Side-chain changes in a minibinder against a Thermosipho archease domain-containing protein

The target sequence, from a Thermosipho archease domain-containing protein: MYREIDHTADIAFEIVNDTFLGLLEDILKIIHDTYKVENINCNIAKVQEYDIKENEDGVFDIVNDWIAAIELGYFPVKIEKDKKYKTTFCSYSKIEGETFKALTYHNLKIEKKANKLSIKVVFDI

The starting minibinder, of 66 residues: MSRSEKFQRLRRLGVELARVLPDEEQVPAYSVVMPVIRELEKSEAPDVDERIDAFERELRALIAAN

Folding the sequences together gives this model.
């Protein structure tokens, strides 16, 4: 007798920063450090604007947009706030190493302590 | 199929839908799908599996129409 068991791997990070944008910048750095992208070409670039709230939903939507855009051939190179949040994506030739399937909503919560924001992010890999 | 696997499938279908669109619409189109997946992931409603299946059917129909 046997049965399939769920063995999807997760990886989690705790992030502390002064600002909501800073949290996003740190999450973007995690993606940059994980994905090991080759031949980024910013002559072929796209900008996506986001109409989000500065909360867990905004993090979920933006970060999962990054993960999906990578599968579409566009790597997120910069997140910035003008009037709205904007991600700049550039094309790339190849990804080596580990990639994320998704950022999960499980335990996704922003906490504010002593003028710092913290968030725990859990990625499916 | 686990709940987690169902959400991964919805994300893959969102990417497939984006791919059948012109380049400039691909990332914006996926950005519309993501809030729907988020609300399903947040839900504790007893009918959430039915809602996941319904959204999958909608995404597949949109892909087929393009």
């Amino acid at each position: 007798m046997y049965r399939e068991i769920d063995h999807t791997a997760d990886i989690a990070f705790e992030i502390v920063n002064d600002t909501f944008l800073g949290l996003l910048e740190d999450i973007l750095k995690i993606i940059h450090d994980t994905y090991k992208v080759e031949n980024i070409n910013c002559n072929i670039a796209k900008v996506q604007e986001y109409d989000i709230k500065e909360n867990e939903d905004g993090v979920f939507d933006i970060v999962n947009d990054w993960i999906a855009a990578i599968e579409l051939g566009y790597f997120p190179v910069k997140i910035e706030k003008d009037k709205k949040y904007k991600t700049t994506f550039c094309s790339y030739s190849k990804i080596e190493g580990e990639t994320f399937k998704a950022l999960t909503y499980h335990n996704l919560k922003i906490e504010k302590k002593a003028n710092k924001l913290s968030i725990k992010v859990v990625f499916d890999i | 199929m686990s709940r987690s696997e169902k959400f991964q499938r919805l994300r893959r279908l969102g990417v497939e839908l984006a791919r059948v669109l012109p380049d400039e619409e691909q990332v914006p189109a996926y950005s519309v799908v993501m809030p729907v997946i988020r609300e399903l992931e947040k839900s504790e409603a007893p009918d959430v599996d039915e809602r996941i299946d319904a959204f999958e059917r909608e995404l597949r129909a949109l892909i087929a129409a393009n």

The site combines an acidic helical face of the target (Asp57, Asp61, Asp65), a nonpolar patch (Ala68, Ala69, Leu72) and neighboring strands and loops. The binder's first helix lies against target Ala102, Ala68 and Leu72, while its second runs from target Lys46 across the acidic face to Tyr105. All structures and binding effects described here are computed, and none has been measured. Each step mutates the incumbent, the best design so far.

The first step, tyrosine in place of Ala18, ranks far worse than the starting design. Alanine rests against target Leu72, whereas the tyrosine variant cannot be placed reliably on the target. There may be too little room for a ring, and alanine stays.

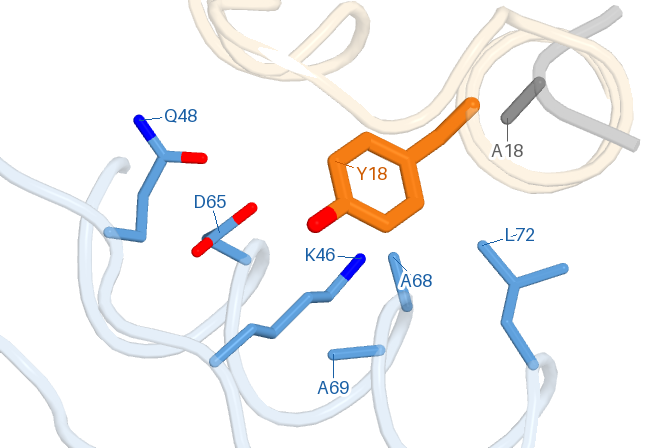
Tyrosine (orange) in place of Ala18 (gray), with target residues including Ala68 and Leu72 in blue. Dashes in these pictures mark polar contacts in a single prediction; the discussion ignores those that don't recur across predictions.

Histidine in place of Arg11 is predicted to strengthen binding greatly. It keeps arginine's contact with target Ala102 and adds Asn64, while binder Gln8 reaches target Asp124 and binder Asp23 forms a salt bridge with target Lys46. A compact polar ring may let the first helix settle more closely. This variant becomes the incumbent.

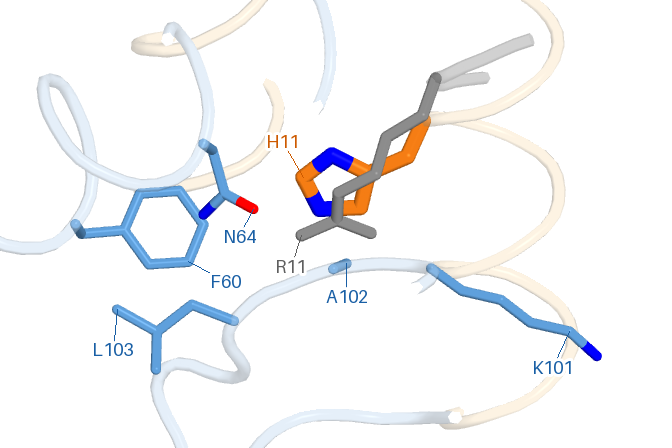
Histidine in place of Arg11, with target Asn64 and Ala102.

Histidine in place of Arg38 is strongly disfavored by the calculation. Arginine lies against target Phe60 and Tyr105 and forms salt bridges with Asp57 and Asp61. The variant has no dependable binding geometry, plausibly because a shorter, mostly uncharged side chain cannot span these carboxylates.

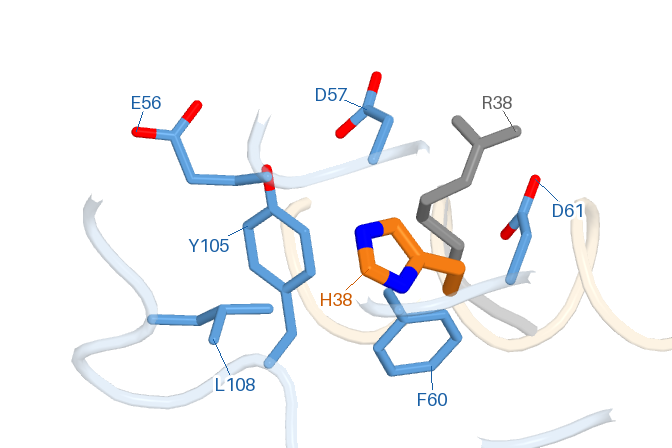
Histidine in place of Arg38, overlaid on the earlier pose, with target Asp57, Phe60 and Asp61.

With tyrosine in place of His11, the design ranks far worse. Histidine's packing on target Asn64 and Ala102 gives way to glancing contact with Asn64 and Lys101, and binder Gln8 leaves target Asp124. The larger ring apparently does not seat in the same space.

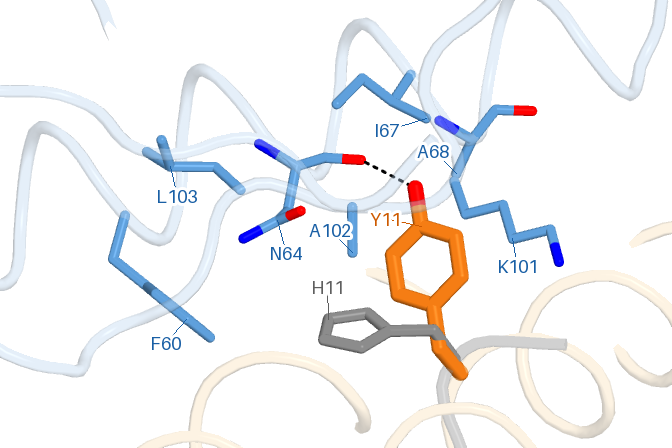
Tyrosine in place of His11, with target Asn64, Lys101 and Ala102.

Glutamine in place of His11 is predicted to be strongly deleterious. It only brushes the target around Asn64 and Ala102, where histidine packs, and binder Val15 loses target Glu71. Polarity and similar size seem insufficient without histidine's shape, and His11 is retained.

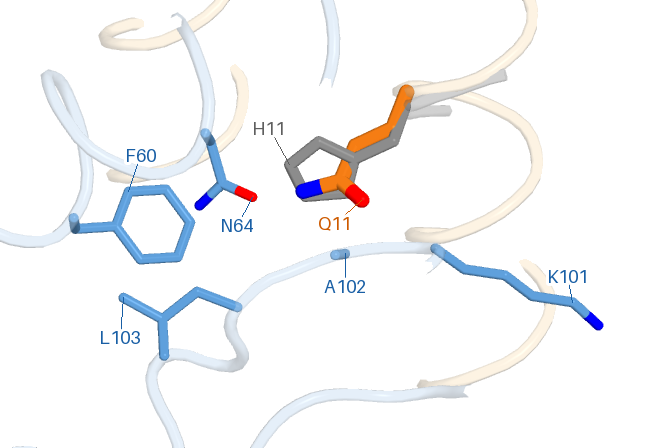
Glutamine in place of His11, with target Phe60, Asn64 and Ala102.

Phenylalanine in place of Val27 ranks far better and is carried forward. Valine contacts only target Gln48, while the ring also reaches Lys46, Tyr74 and Phe89, suggesting that it fills a partly aromatic pocket. The binder shifts as well, bringing its Phe7 onto target Phe60, Asn64 and Ala102, so the gain may not be wholly local.

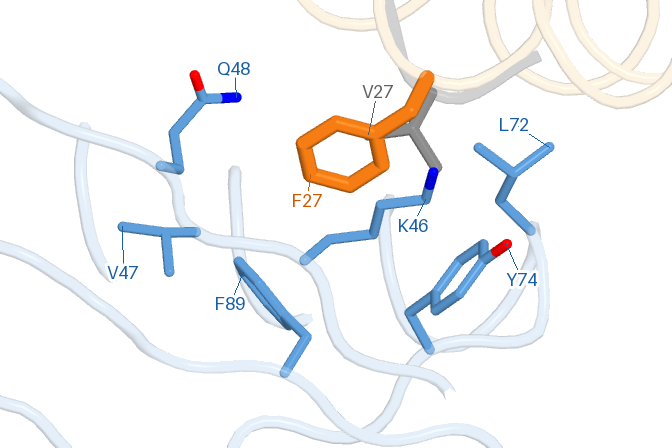
Phenylalanine in place of Val27, the earlier binder overlaid on the new pose, with target Gln48, Tyr74 and Phe89.

Lysine in place of Val15 is predicted to weaken binding sharply. It forms a salt bridge with target Glu71 and a hydrogen bond to the Lys101 backbone, but gives up valine's contact with Leu72. The binder moves, and its Phe7 loses its packing. The new polar bonds probably do not repay the cost of placing a charge against a nonpolar patch.

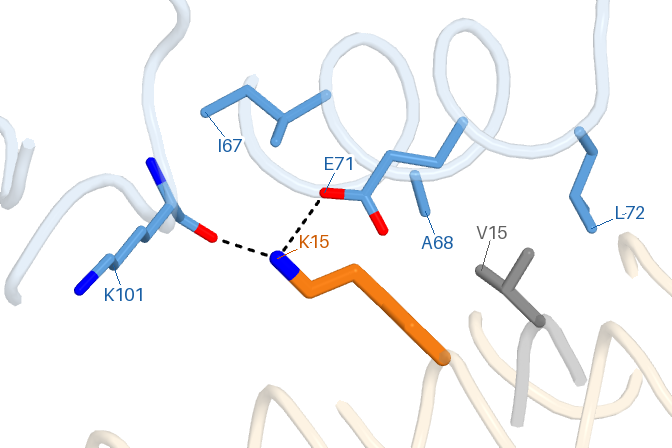
Lysine in place of Val15, with target Glu71, Leu72 and Lys101.

Asparagine in place of Met34 is favored by the calculation and gives the next incumbent. Methionine by now only grazes target Ala68, whereas asparagine packs against Asn64, and a short amide may better suit this polar surface. The pose shifts, withdrawing binder Phe7 but returning binder His11 to target Ala102 and pairing binder Arg19 with target Glu71 in a salt bridge.

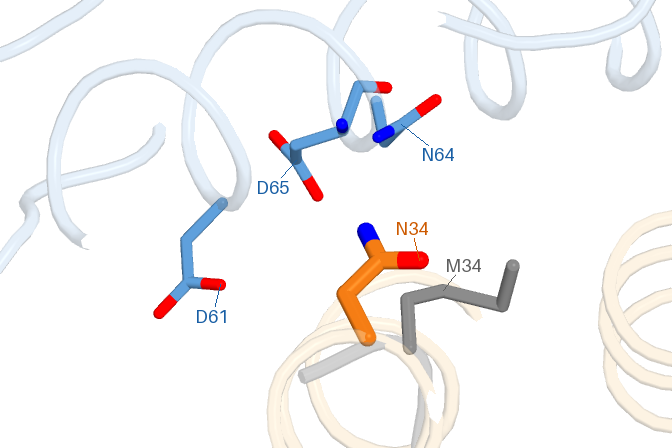
Asparagine in place of Met34, the earlier binder overlaid on the new pose, with target Asp61, Asn64 and Asp65.

Leucine in place of Val15 is predicted to be neutral, so valine stays. Leucine keeps the contacts with target Glu71 and Leu72 but loses Ala68. The position seems to tolerate a little more nonpolar bulk much better than it tolerates lysine.

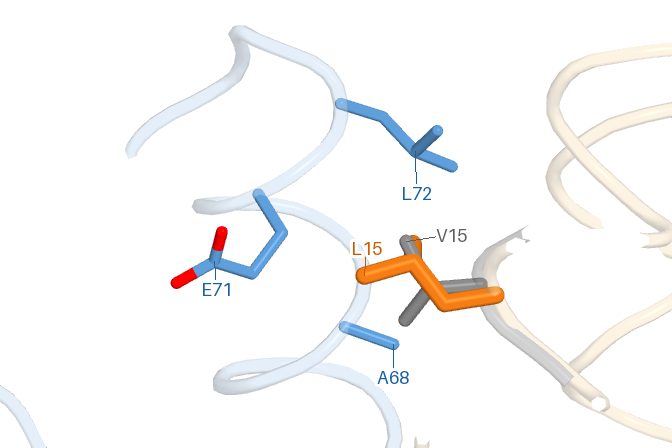
Leucine in place of Val15, with target Ala68, Glu71 and Leu72.

Glutamate in place of Arg19 ranks about the same and is not adopted. The salt bridge and backbone hydrogen bond to target Glu71 disappear, while packing against Leu72 persists. Tolerance of a charge reversal suggests that these polar bonds contribute little net energy.

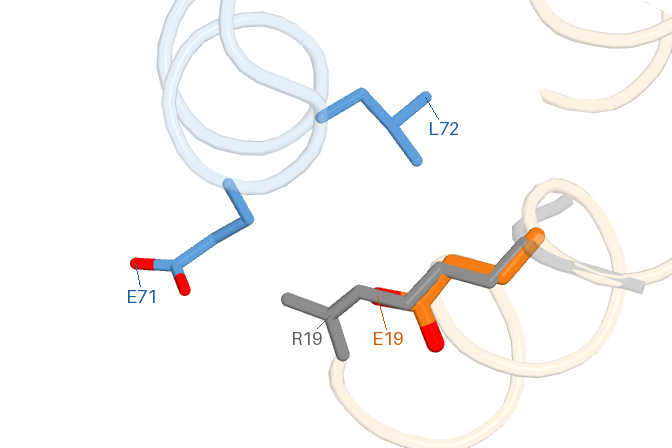
Glutamate in place of Arg19, with target Glu71 and Leu72.

Asparagine in place of Arg38 is predicted to be highly deleterious. Of arginine's target partners only Phe60 remains, and the salt bridges to Asp57 and Asp61 are gone. Binder Gln8 and His11 also lose their packing, so Arg38 may help position the whole binder.

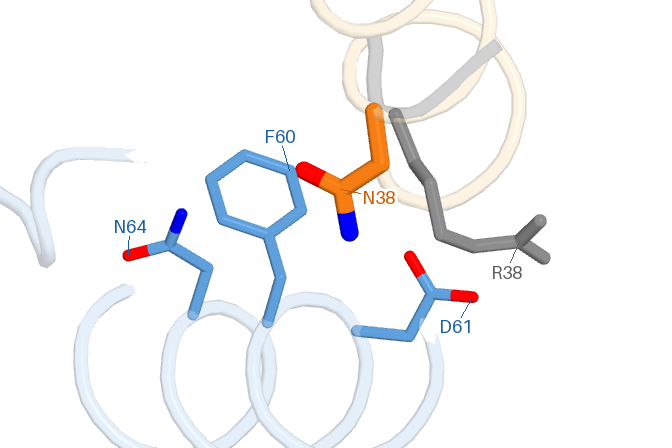
Asparagine in place of Arg38, the earlier binder overlaid on the new pose, with target Phe60 and Asp61.

The next step, tryptophan in place of Lys42, ranks far worse. Both side chains lie against target Tyr105, but only lysine forms a salt bridge with Asp57. Binder Asn34 and Pro35 gain contact with target Asp61, which apparently cannot offset losing a positive charge beside the acidic face.

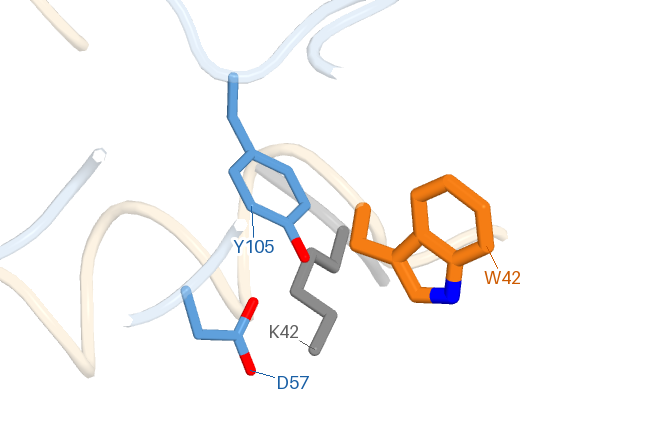
Tryptophan in place of Lys42, with target Asp57 and Tyr105.

Glutamate in place of Asp23 leaves predicted binding essentially unchanged. Either carboxylate pairs with target Lys46, whose flexible side chain presumably absorbs the difference in length. The incumbent keeps aspartate.

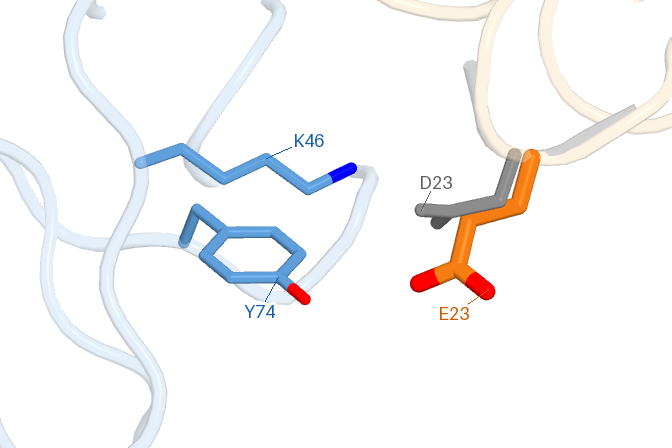
Glutamate in place of Asp23, with target Lys46 and Tyr74.

Lysine in place of Arg38 is heavily disfavored by the calculation. It preserves arginine's packing partners and the salt bridge to target Asp61, but not the bridge to Asp57. Charge alone thus seems inadequate, and arginine's broad guanidinium group may be needed to engage both aspartates.

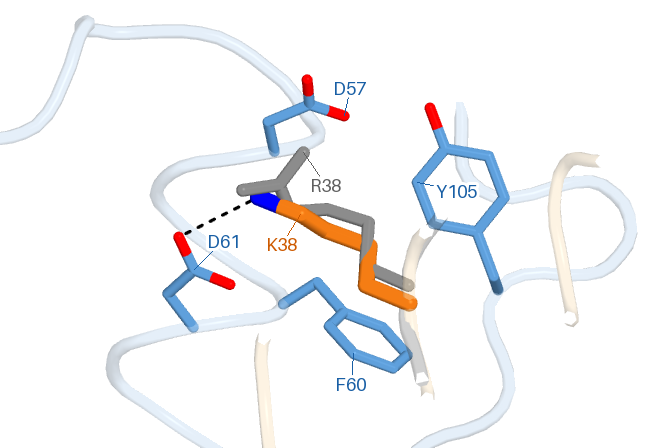
Lysine in place of Arg38, with target Asp57, Phe60, Asp61 and Tyr105.

Isoleucine in place of Tyr30 is predicted to be beneficial, and the mutation is kept. It retains tyrosine's contacts with target Asp65 and Ala68 and adds Leu72. Binder Ser31 and Asn34 gain hydrogen bonds to target Asp65, and Asn34 also bonds to the backbone of target Asn64. The smaller aliphatic group may let the second helix sit closer.

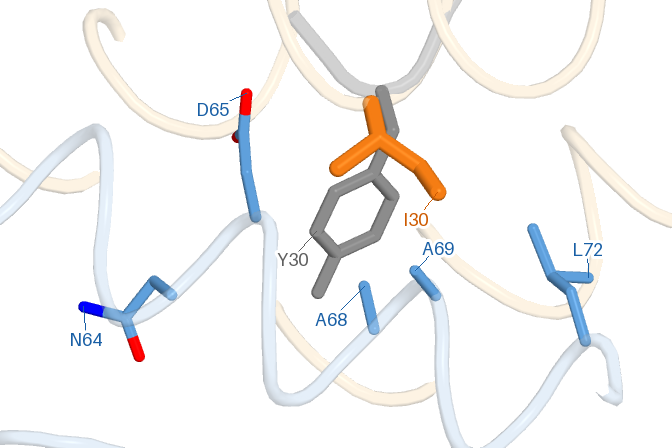
Isoleucine in place of Tyr30, with target Asp65, Ala68 and Leu72.

With leucine in place of Phe27, the ranking hardly moves, and phenylalanine stays. Leucine still meets target Lys46, Ala69 and Phe89, though not Gln48, Leu72 or Tyr74. Nonpolar reach beyond that of valine seems to matter more than aromaticity.

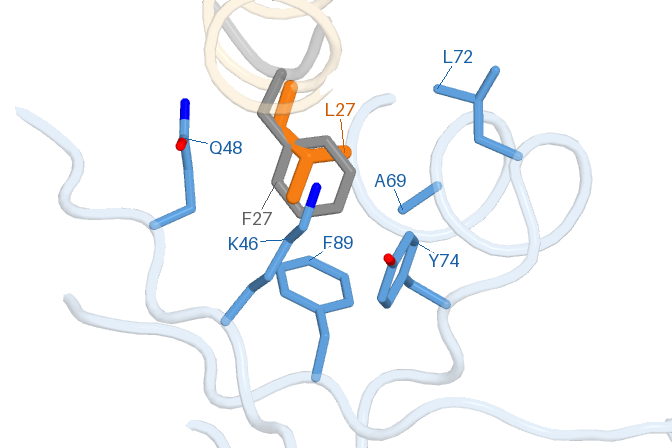
Leucine in place of Phe27, with target Lys46, Ala69, Tyr74 and Phe89.

Valine in place of Ile30 is predicted to be neutral, leaving the incumbent unchanged. It holds target Asp65 and Ala68 without reaching Leu72. Isoleucine's advantage over tyrosine may therefore owe more to removing the ring than to touching Leu72.

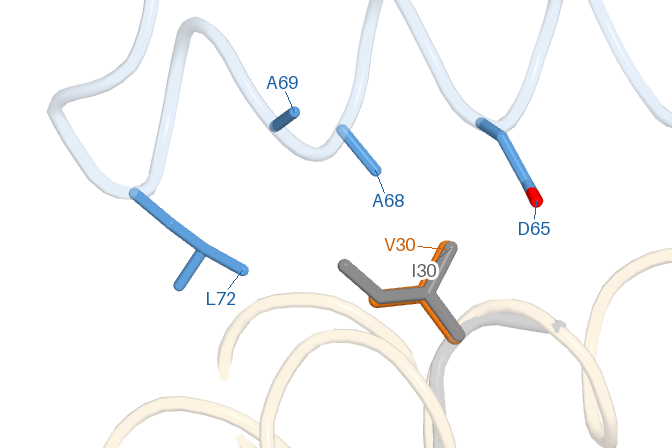
Valine in place of Ile30, with target Asp65, Ala68 and Leu72.

The best design overall carries His11, Phe27, Ile30 and Asn34, ranks far better than the start and has a confidently predicted interface. Its sequence: MSRSEKFQRLHRLGVELARVLPDEEQFPAISVVNPVIRELEKSEAPDVDERIDAFERELRALIAAN

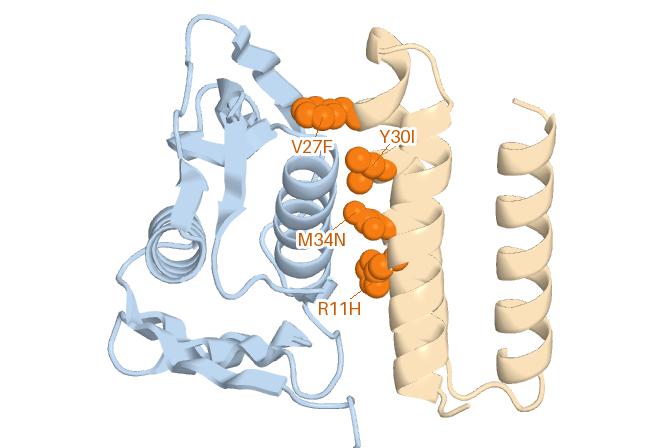
The final complex, with the target pale blue, the binder pale orange and side chains that differ from the start as orange spheres.

Against this target, the predictions favor positive charge on the binder facing Asp57 and Asp61: arginine specifically at position 38, supported by lysine at 42. Elsewhere on the binder's second helix they favor a sizable nonpolar residue at 27 (phenylalanine or leucine), a compact branched one at 30 (isoleucine or valine) and asparagine at 34. On the first helix they favor histidine at 11, with valine or leucine at 15 and alanine at 18 over the target's nonpolar patch. Binder position 19 accepts either charge, and 23 either acidic residue. The calculations argue against replacing Arg38 or His11, trading Lys42 for a bulky neutral ring, placing lysine at 15, or using tyrosine at 18 or 30.